Mutational analysis of a nanobody designed against Spiroplasma thioredoxin

The surface around the active site of Spiroplasma thioredoxin posed a mixed chemical problem: a binder had to cover exposed nonpolar side chains while accommodating polar groups and loop backbone that would otherwise bond to water. All structures and binding effects described here were predicted by computation, and none was measured.

Target sequence: MHNESKIKHINSITEVDQLLNSGKITVIDFSAEWCGPCKMLGPRFEKVANDTKHNNINFIKIDVDSAKELANKYEIQSIPTLIYFNKKGKEVKKTFGLVAEKDINNIIEEIEKEK

Starting nanobody sequence: EVQLVESGGGLVQPGGSLRLSCAASGFTDIKRSSIHWVRRAPGKGEELVARFFVYIGYTYYADSVKGRFTISADISKNTAYLQMNSLRVEDTAVYYCARRPLEAWGPGDPDAPLHWGQGTLVTVSS

This is the structural model for those sequences.
Amino acid sequence: MHNESKIKHINSITEVDQLLNSGKITVIDFSAEWCGPCKMLGPRFEKVANDTKHNNINFIKIDVDSAKELANKYEIQSIPTLIYFNKKGKEVKKTFGLVAEKDINNIIEEIEKEK
Amino acid sequence: EVQLVESGGGLVQPGGSLRLSCAASGFTDIKRSSIHWVRRAPGKGEELVARFFVYIGYTYYADSVKGRFTISADISKNTAYLQMNSLRVEDTAVYYCARRPLEAWGPGDPDAPLHWGQGTLVTVSS
Repeated sequence: MHNESKIKHINSITEVDQLLNSGKITVIDFSAEWCGPCKMLGPRFEKVANDTKHNNINFIKIDVDSAKELANKYEIQSIPTLIYFNKKGKEVKKTFGLVAEKDINNIIEEIEKEK
Repeated sequence: EVQLVESGGGLVQPGGSLRLSCAASGFTDIKRSSIHWVRRAPGKGEELVARFFVYIGYTYYADSVKGRFTISADISKNTAYLQMNSLRVEDTAVYYCARRPLEAWGPGDPDAPLHWGQGTLVTVSS
């Protein structure tokens, strides 16, 4: 039985731009494999991404080691960083450091209330 | 118990150059850190001069110093540097080196350094 993850692992600016133009909310996790707090955030982000109420949301994970151009473009200053984009592809929220699953859900719910 | 030590300040004429050093000691690891150079001049608040995210490899400079200052690091010596060229009188300030780990365990201002040196004075005058 395949375990499907809804998280897209992306290292291309073009692919990110395509998802931002998809008409869906997008949430990006910038992280690295050596990063302790990133390792703790990972399961929380996975659980949020796999919740069926979020089937129409793009969840992206970007490894800053393999995608330095993306880390530079979004001016990543610490990891983990979560960046939230509305359905129009506009950045509306950014969080720094380890966050609770509840906080991720609350931010998504706020964005879903936008037109 | 100071973990960051700045050196290299002094008196220099306009147009001159100085290199500031920021040596990290003890268990402080600059490799997985951002290193900040911040200056404070009389009559002005603190100004972020330069920031270097050592592991990721990208830099930020204040507009007032772009093209004149270069931040760098020697990981093997656990030391960061600020090369200051074409110095101007308005660059006169106490320069502080500061550090923030790239890993962020909790909320906080990612632009705020967590550990500071004691500063080194740079005076630019004729």

Residues were numbered sequentially along each chain, without an antibody numbering scheme. In the starting model, binder CDR3 lay against the active-site segment from target W34 to M40 and formed main-chain hydrogen bonds with target I79 and L98. CDR1 also touched target W34, and CDR2 reached target W34, D65, A71, N72 and Q77. Each round was compared with the parent sequence, meaning the best design up to that point, and mutations were carried forward only where stated.

Round 1. The predicted effect of Y58S and W105D on binding was unfavorable. In CDR2, Y58 had rested against target N72, which serine hardly reached. In CDR3, W105 had covered target G36, P37 and M40, whereas aspartate only grazed P37 and L98. A small, charged side chain probably suited this nonpolar patch poorly, although either mutation could have contributed.

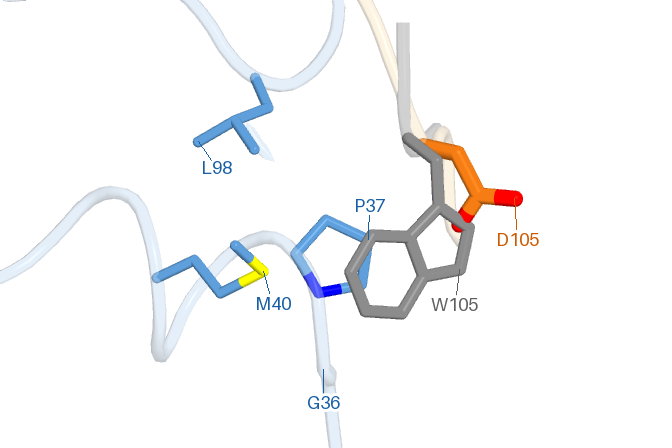
W105D is shown with the old side chain in gray, the new one in orange and target G36, P37, M40 and L98 in blue. In every panel, a dashed line is a polar contact in that particular model; the text counts only contacts that most of the models share.

Round 2. Modelled binding of the R32L and W105L variant was far weaker than that of the parent sequence. R32 in CDR1 had lain against target W34, and W105 against the adjoining helix. The variant could not be placed reliably, so its contacts were unknown. Leucine may have been an inadequate substitute for the broad, flat group of either residue.

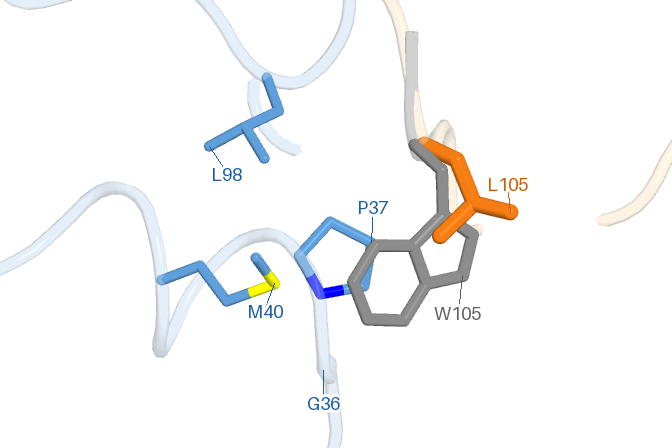
W105L is shown with target G36, P37, M40 and L98.

Round 3. The I56L and W105G mutations were predicted to hurt binding. In CDR2, residue 56 shifted from target A71 to V64, exchanging one nonpolar partner for another. Glycine at 105 made no lasting contact, and neighboring A104 lost its main-chain hydrogen bond with target L98. Removal of the indole ring seemed the likelier cause.

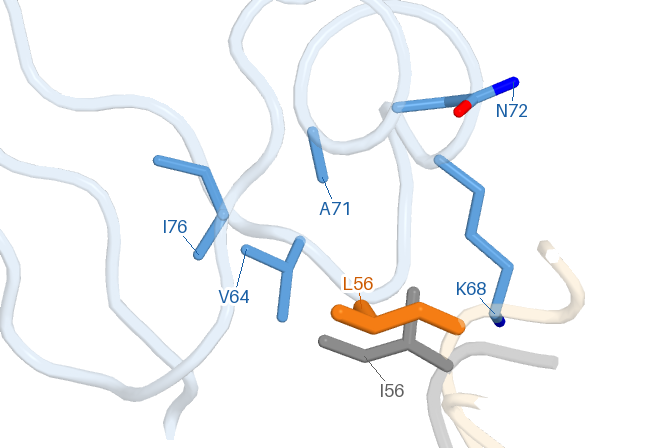
I56L is shown with target V64, K68, A71, N72 and I76.

Round 4. The computed effect of R32Y and L102P was strongly unfavorable. L102 in CDR3 had contacted target W34, S78 and I79 and bonded to the I79 backbone, while R32 also met W34. No dependable binding mode emerged. Proline lacks an amide hydrogen and restricts the main chain, so it may have disturbed the backbone pairing, but the tyrosine could not be excluded as a cause.

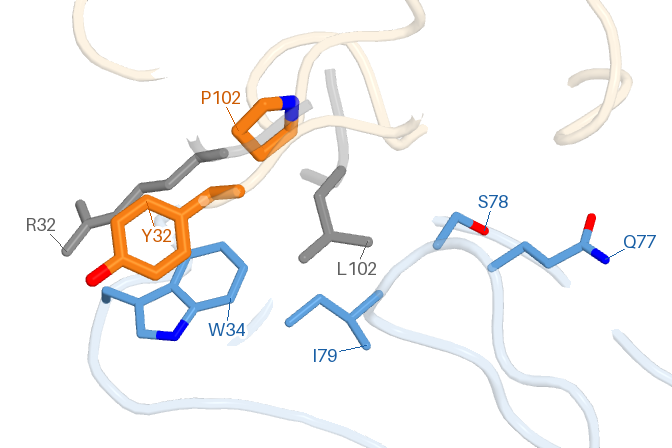
L102P and R32Y are shown with target W34, Q77, S78 and I79.

Round 5. Predicted affinity with E103R and D111T, both in CDR3, fell far below that of the parent sequence. E103 had fitted against target W34, C35 and P37 and hydrogen-bonded to the G36 backbone, whereas D111 had only brushed target Q77. The variant's placement was uncertain. Backbone amides at the start of a helix often favor a carboxylate, which could explain a poor fit for the longer, positive arginine.

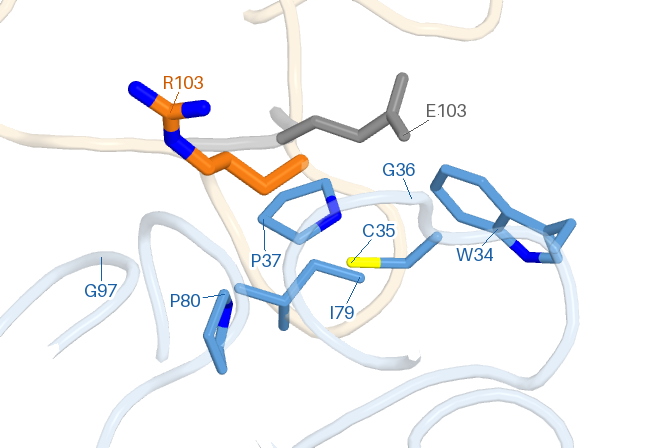
E103R is overlaid on the earlier design's pose, with target W34, C35, G36, P37 and I79.

Round 6. The R51Y and P107L mutations severely impaired modelled binding. R51 in CDR2 had made only marginal contact with target Q77, as had P107 in CDR3 with target F96, and the variant yielded no credible complex. Such light contacts did not explain the result, although either residue might have supported the shape of its loop.

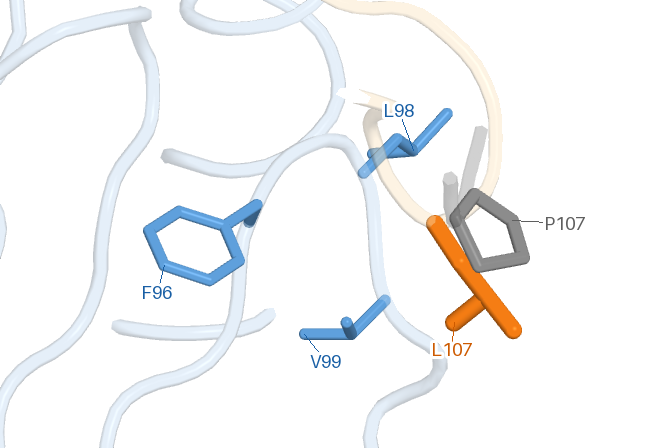
P107L is shown with target F96, L98 and V99.

Round 7. The predicted effect of F53L and P110L was essentially null. Leucine at 53 in CDR2 preserved the contact with target Q77, and leucine at 110 in CDR3 preserved that with target F96. The main-chain bond to target L98 passed from binder A104 to W105. In this background, the new nonpolar side chains apparently served about as well as the old.

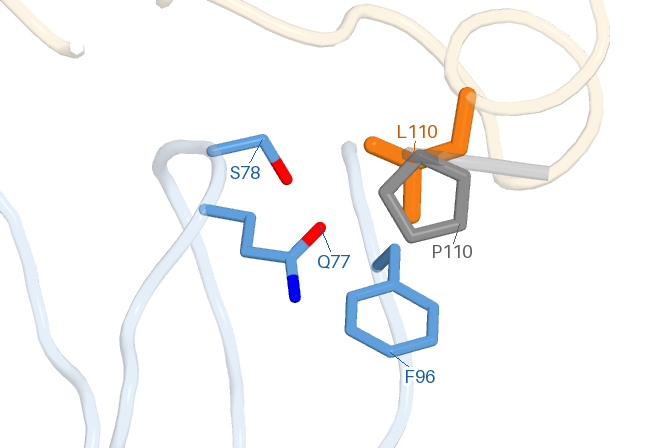
P110L is shown with target Q77, S78 and F96.

Round 8. Computed binding of the Y55W and W105L variant was weaker than that of the parent sequence. Y55 in CDR2 had packed against and hydrogen-bonded to target W34 and D65, but tryptophan merely skirted V64, D65 and K68. Leucine at 105 took over the bond to target L98 from A104 and still met target P37, while leaving G36 and M40. Lost polar bonds and reduced coverage were both plausible costs.

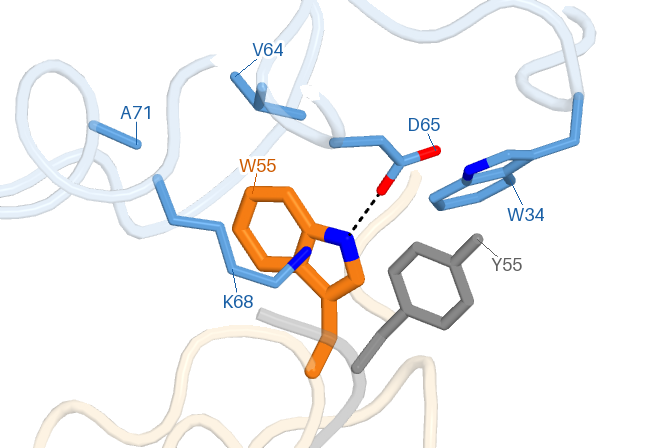
Y55W is shown with target W34, V64, D65, K68 and A71.

Round 9. The I56L and L102V mutations were predicted to help binding, and both entered the parent sequence. Residue 56 left target A71 to lie against V64 and I76. Valine at 102 gave up packing against target I79 but retained the backbone bond to it, along with the W34 and S78 contacts. Leucine's different branching may have improved the nonpolar fit at 56, although the two contributions were not separated.

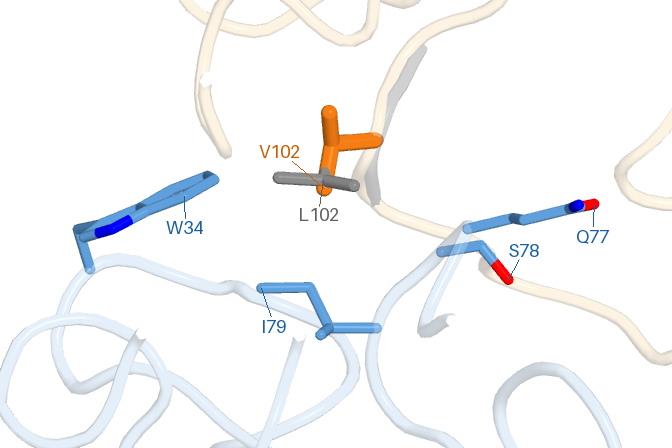
L102V is shown with target W34, Q77, S78 and I79.

Round 10. The modelled effect of F53Q and L56V was strongly unfavorable. F53 had leaned on target Q77, and L56 on target V64 and I76. No trustworthy orientation was found for the variant. Replacing a ring with a flexible amide while shortening a nearby aliphatic side chain may have left CDR2 with too little nonpolar surface.

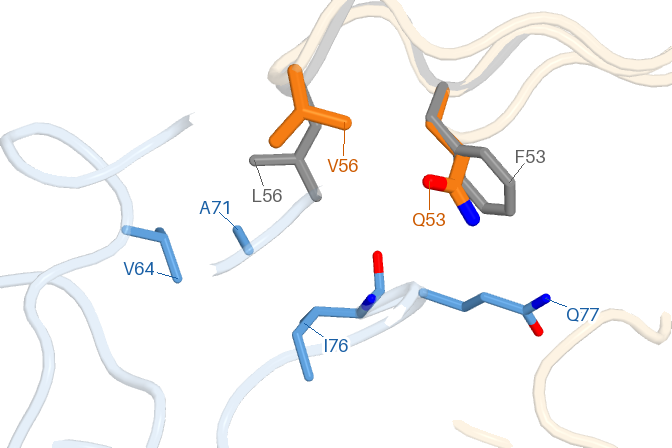
L56V and F53Q are overlaid on the earlier design's pose, with target V64, A71, I76 and Q77.

Round 11. Expected affinity with Y55F and W105G was far lower than for the parent sequence. Phenylalanine at 55 contacted target W34 and V64, and its backbone bonded to K68, but the tyrosine's hydrogen bonds to W34 and D65 were gone. Glycine at 105 scarcely met target P37 and L98, and A104 lost its bond to the latter. Removing the hydroxyl and the indole probably weakened separate parts of the interface at once.

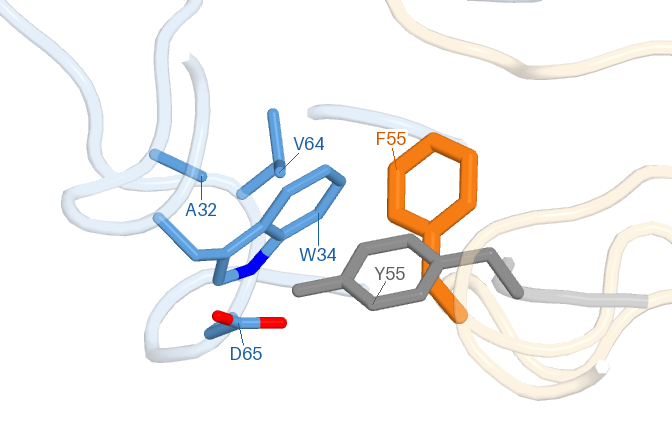
Y55F is shown with target A32, W34, V64 and D65.

Round 12. The F53Y and E103R mutations greatly harmed predicted binding. They added a hydroxyl to the ring beside target Q77 and reversed the charge beside target W34, C35 and P37. The resulting complex was too uncertain for contacts to be assigned. The resemblance to round 5 cast suspicion on E103R, though it was not tested alone.

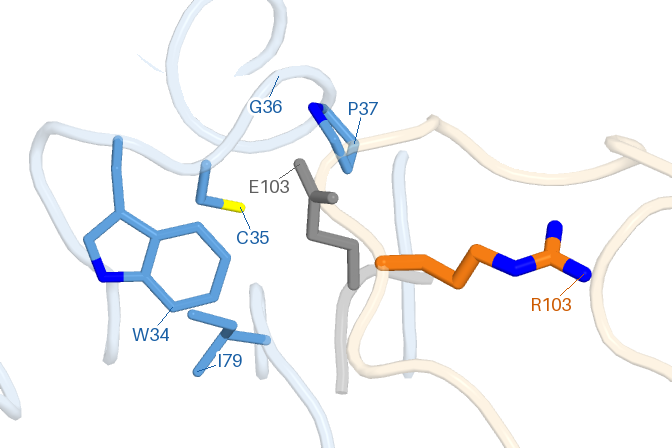
E103R is overlaid on the earlier design's pose, with target W34, C35, G36, P37 and I79.

Round 13. The computed effect of K31R and Y58R was favorable, and both were carried forward. Residue 31 in CDR1 had no persistent target contact before or after. Arginine at 58 kept the bond that tyrosine by then made to the target I76 backbone, replaced packing against N72 with a hydrogen bond, and lay against E75, where its positive charge was probably useful. Binder L56 gained contact with target K68 and A71, and P110 with target Q77. The improvement came despite the loss of hydrogen bonds from Y55 to target W34 and from E103 to target G36.

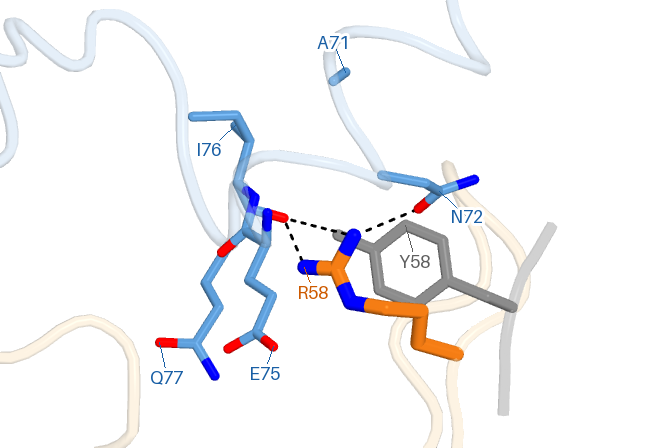
Y58R is shown with target A71, N72, E75, I76 and Q77.

Round 14. Modelled binding of the F53L and P110L variant was weaker than that of the parent sequence. The leucines again maintained contact with target Q77 and F96, respectively. However, the proline's newer contact with target Q77 disappeared, as did a hydrogen bond to that residue from binder D111. A pair tolerated in round 7 had thus become costly, perhaps because there was now more to disrupt around this glutamine.

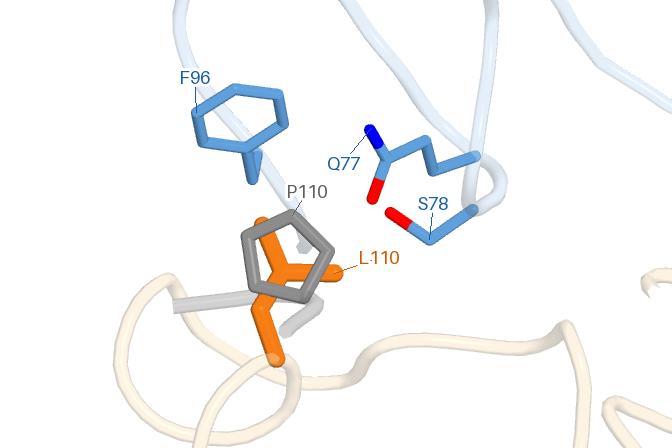
P110L is shown with target Q77, S78 and F96.

Round 15. The A104I and W105Y mutations were predicted to hurt binding. Isoleucine kept alanine's main-chain bonds with target I79 and L98 and added packing against S78 and G97. Tyrosine still covered target G36, P37 and M40, but met L98 through a backbone bond in place of packing. Binder F53 gained contact with target I76, and Y55 regained its bond to target W34, while P110 and D111 lost their interactions with target Q77. Extra bulk at 104 may have shifted CDR3 at a cost that outweighed the additions.

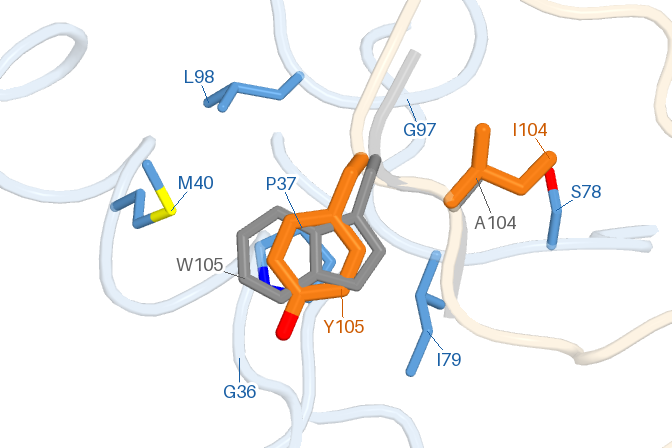
A104I and W105Y are shown with target G36, P37, M40, S78, I79, G97 and L98.

Round 16. The computed effect of F53L and W105Y was approximately neutral. Leucine remained against target Q77. Tyrosine covered target G36, P37 and M40, gave up packing against L98, and replaced binder A104 as that residue's backbone partner. Another aromatic ring therefore seemed acceptable at 105. The result also pointed indirectly to P110L in round 14 and A104I in round 15 as the more damaging mutations.

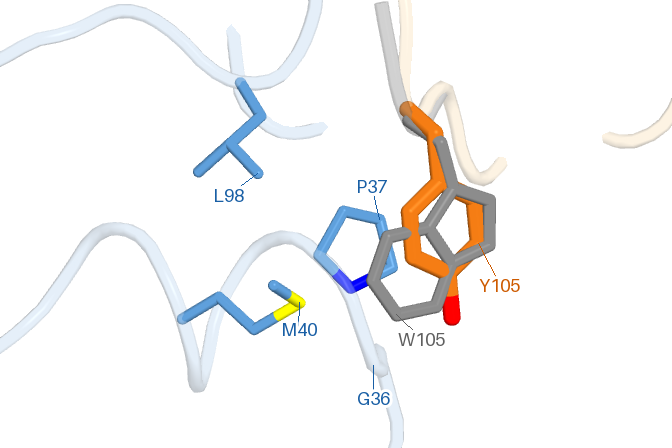
W105Y is shown with target G36, P37, M40 and L98.

Round 17. Predicted affinity with P101N and W105G was far below that of the parent sequence. P101 in CDR3 had no sustained contact with the target, whereas W105 had spanned target G36, P37, M40 and L98. The variant had no well-defined position on the target. Beyond the missing ring, losing a proline and introducing a glycine may have made the loop too flexible.

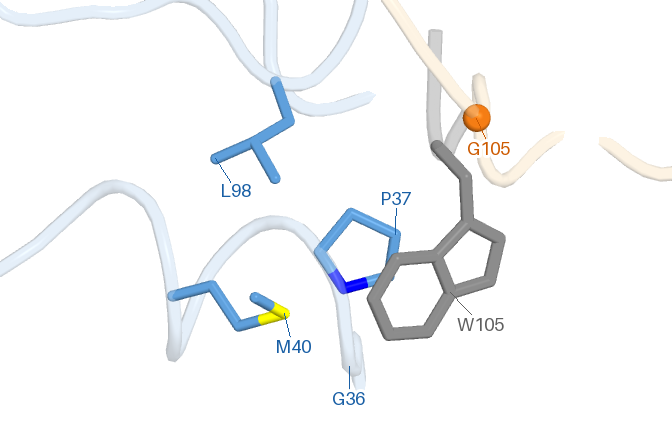
W105G is shown with target G36, P37, M40 and L98.

Round 18. The Y55G and R58F mutations sharply reduced modelled binding. Y55 had contacted target W34, V64 and D65 and bonded to D65, whereas glycine offered only a backbone bond to K68. Phenylalanine at 58 lay against target N72 and E75 without arginine's charge or its bonds to N72 and I76. Binder L56 also lost target K68 and A71, and V102 lost target S78. Recovery of the bond from E103 to target G36 apparently could not offset these losses.

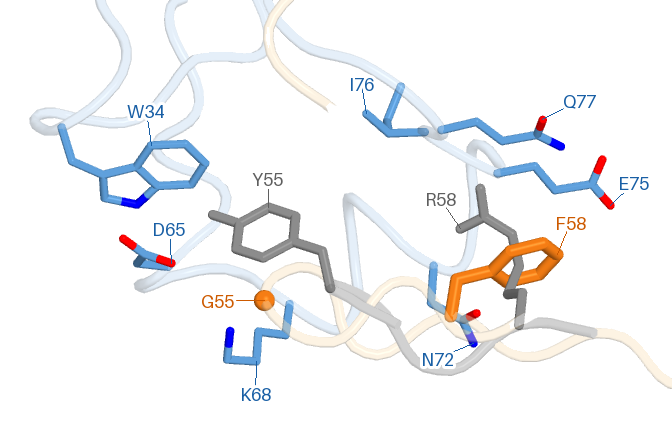
R58F and Y55G are shown with target W34, D65, K68, N72, E75, I76 and Q77.

The best design was that of round 13, which carried K31R, I56L, Y58R and L102V. It was predicted to bind far better than the starting nanobody, and its interface was modelled with moderate confidence.

Final nanobody sequence: EVQLVESGGGLVQPGGSLRLSCAASGFTDIRRSSIHWVRRAPGKGEELVARFFVYLGRTYYADSVKGRFTISADISKNTAYLQMNSLRVEDTAVYYCARRPVEAWGPGDPDAPLHWGQGTLVTVSS

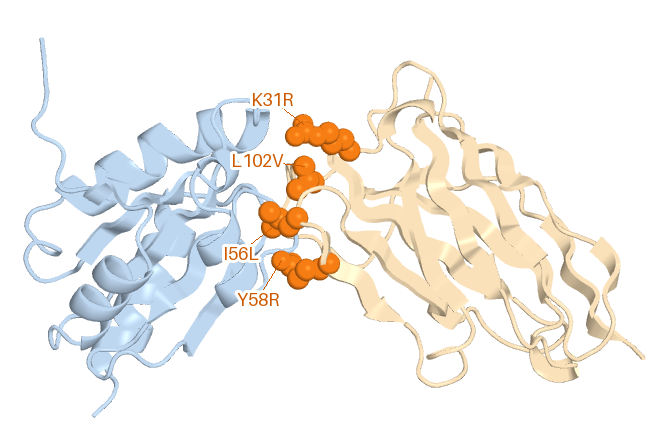
The final complex is shown with the target in pale blue, the binder in pale orange and side chains that differ from the start as orange spheres.

Overall, the predictions favored a CDR3 that paired its backbone with target I79 and L98 while covering the active-site segment. This corresponded to an aliphatic residue such as valine at 102, glutamate at 103, a small residue at 104, and tryptophan or tyrosine at 105 over target G36, P37 and M40. Binder P110 and D111 supported the contact around target Q77, and R32 flanked target W34. In CDR2, the predictions favored phenylalanine or leucine at 53, tyrosine at 55 to bond with target D65, leucine at 56 against target V64 and I76, and arginine at 58 beside target N72 and E75.

The predictions disfavored variants with a nonaromatic residue at 105, arginine at 103, proline at 102 or added bulk at 104, as well as those that replaced R32 or Y55, put a more polar residue at 53, or altered R51 and P107 together. Because every round changed two residues, these preferences for individual positions remained inferences.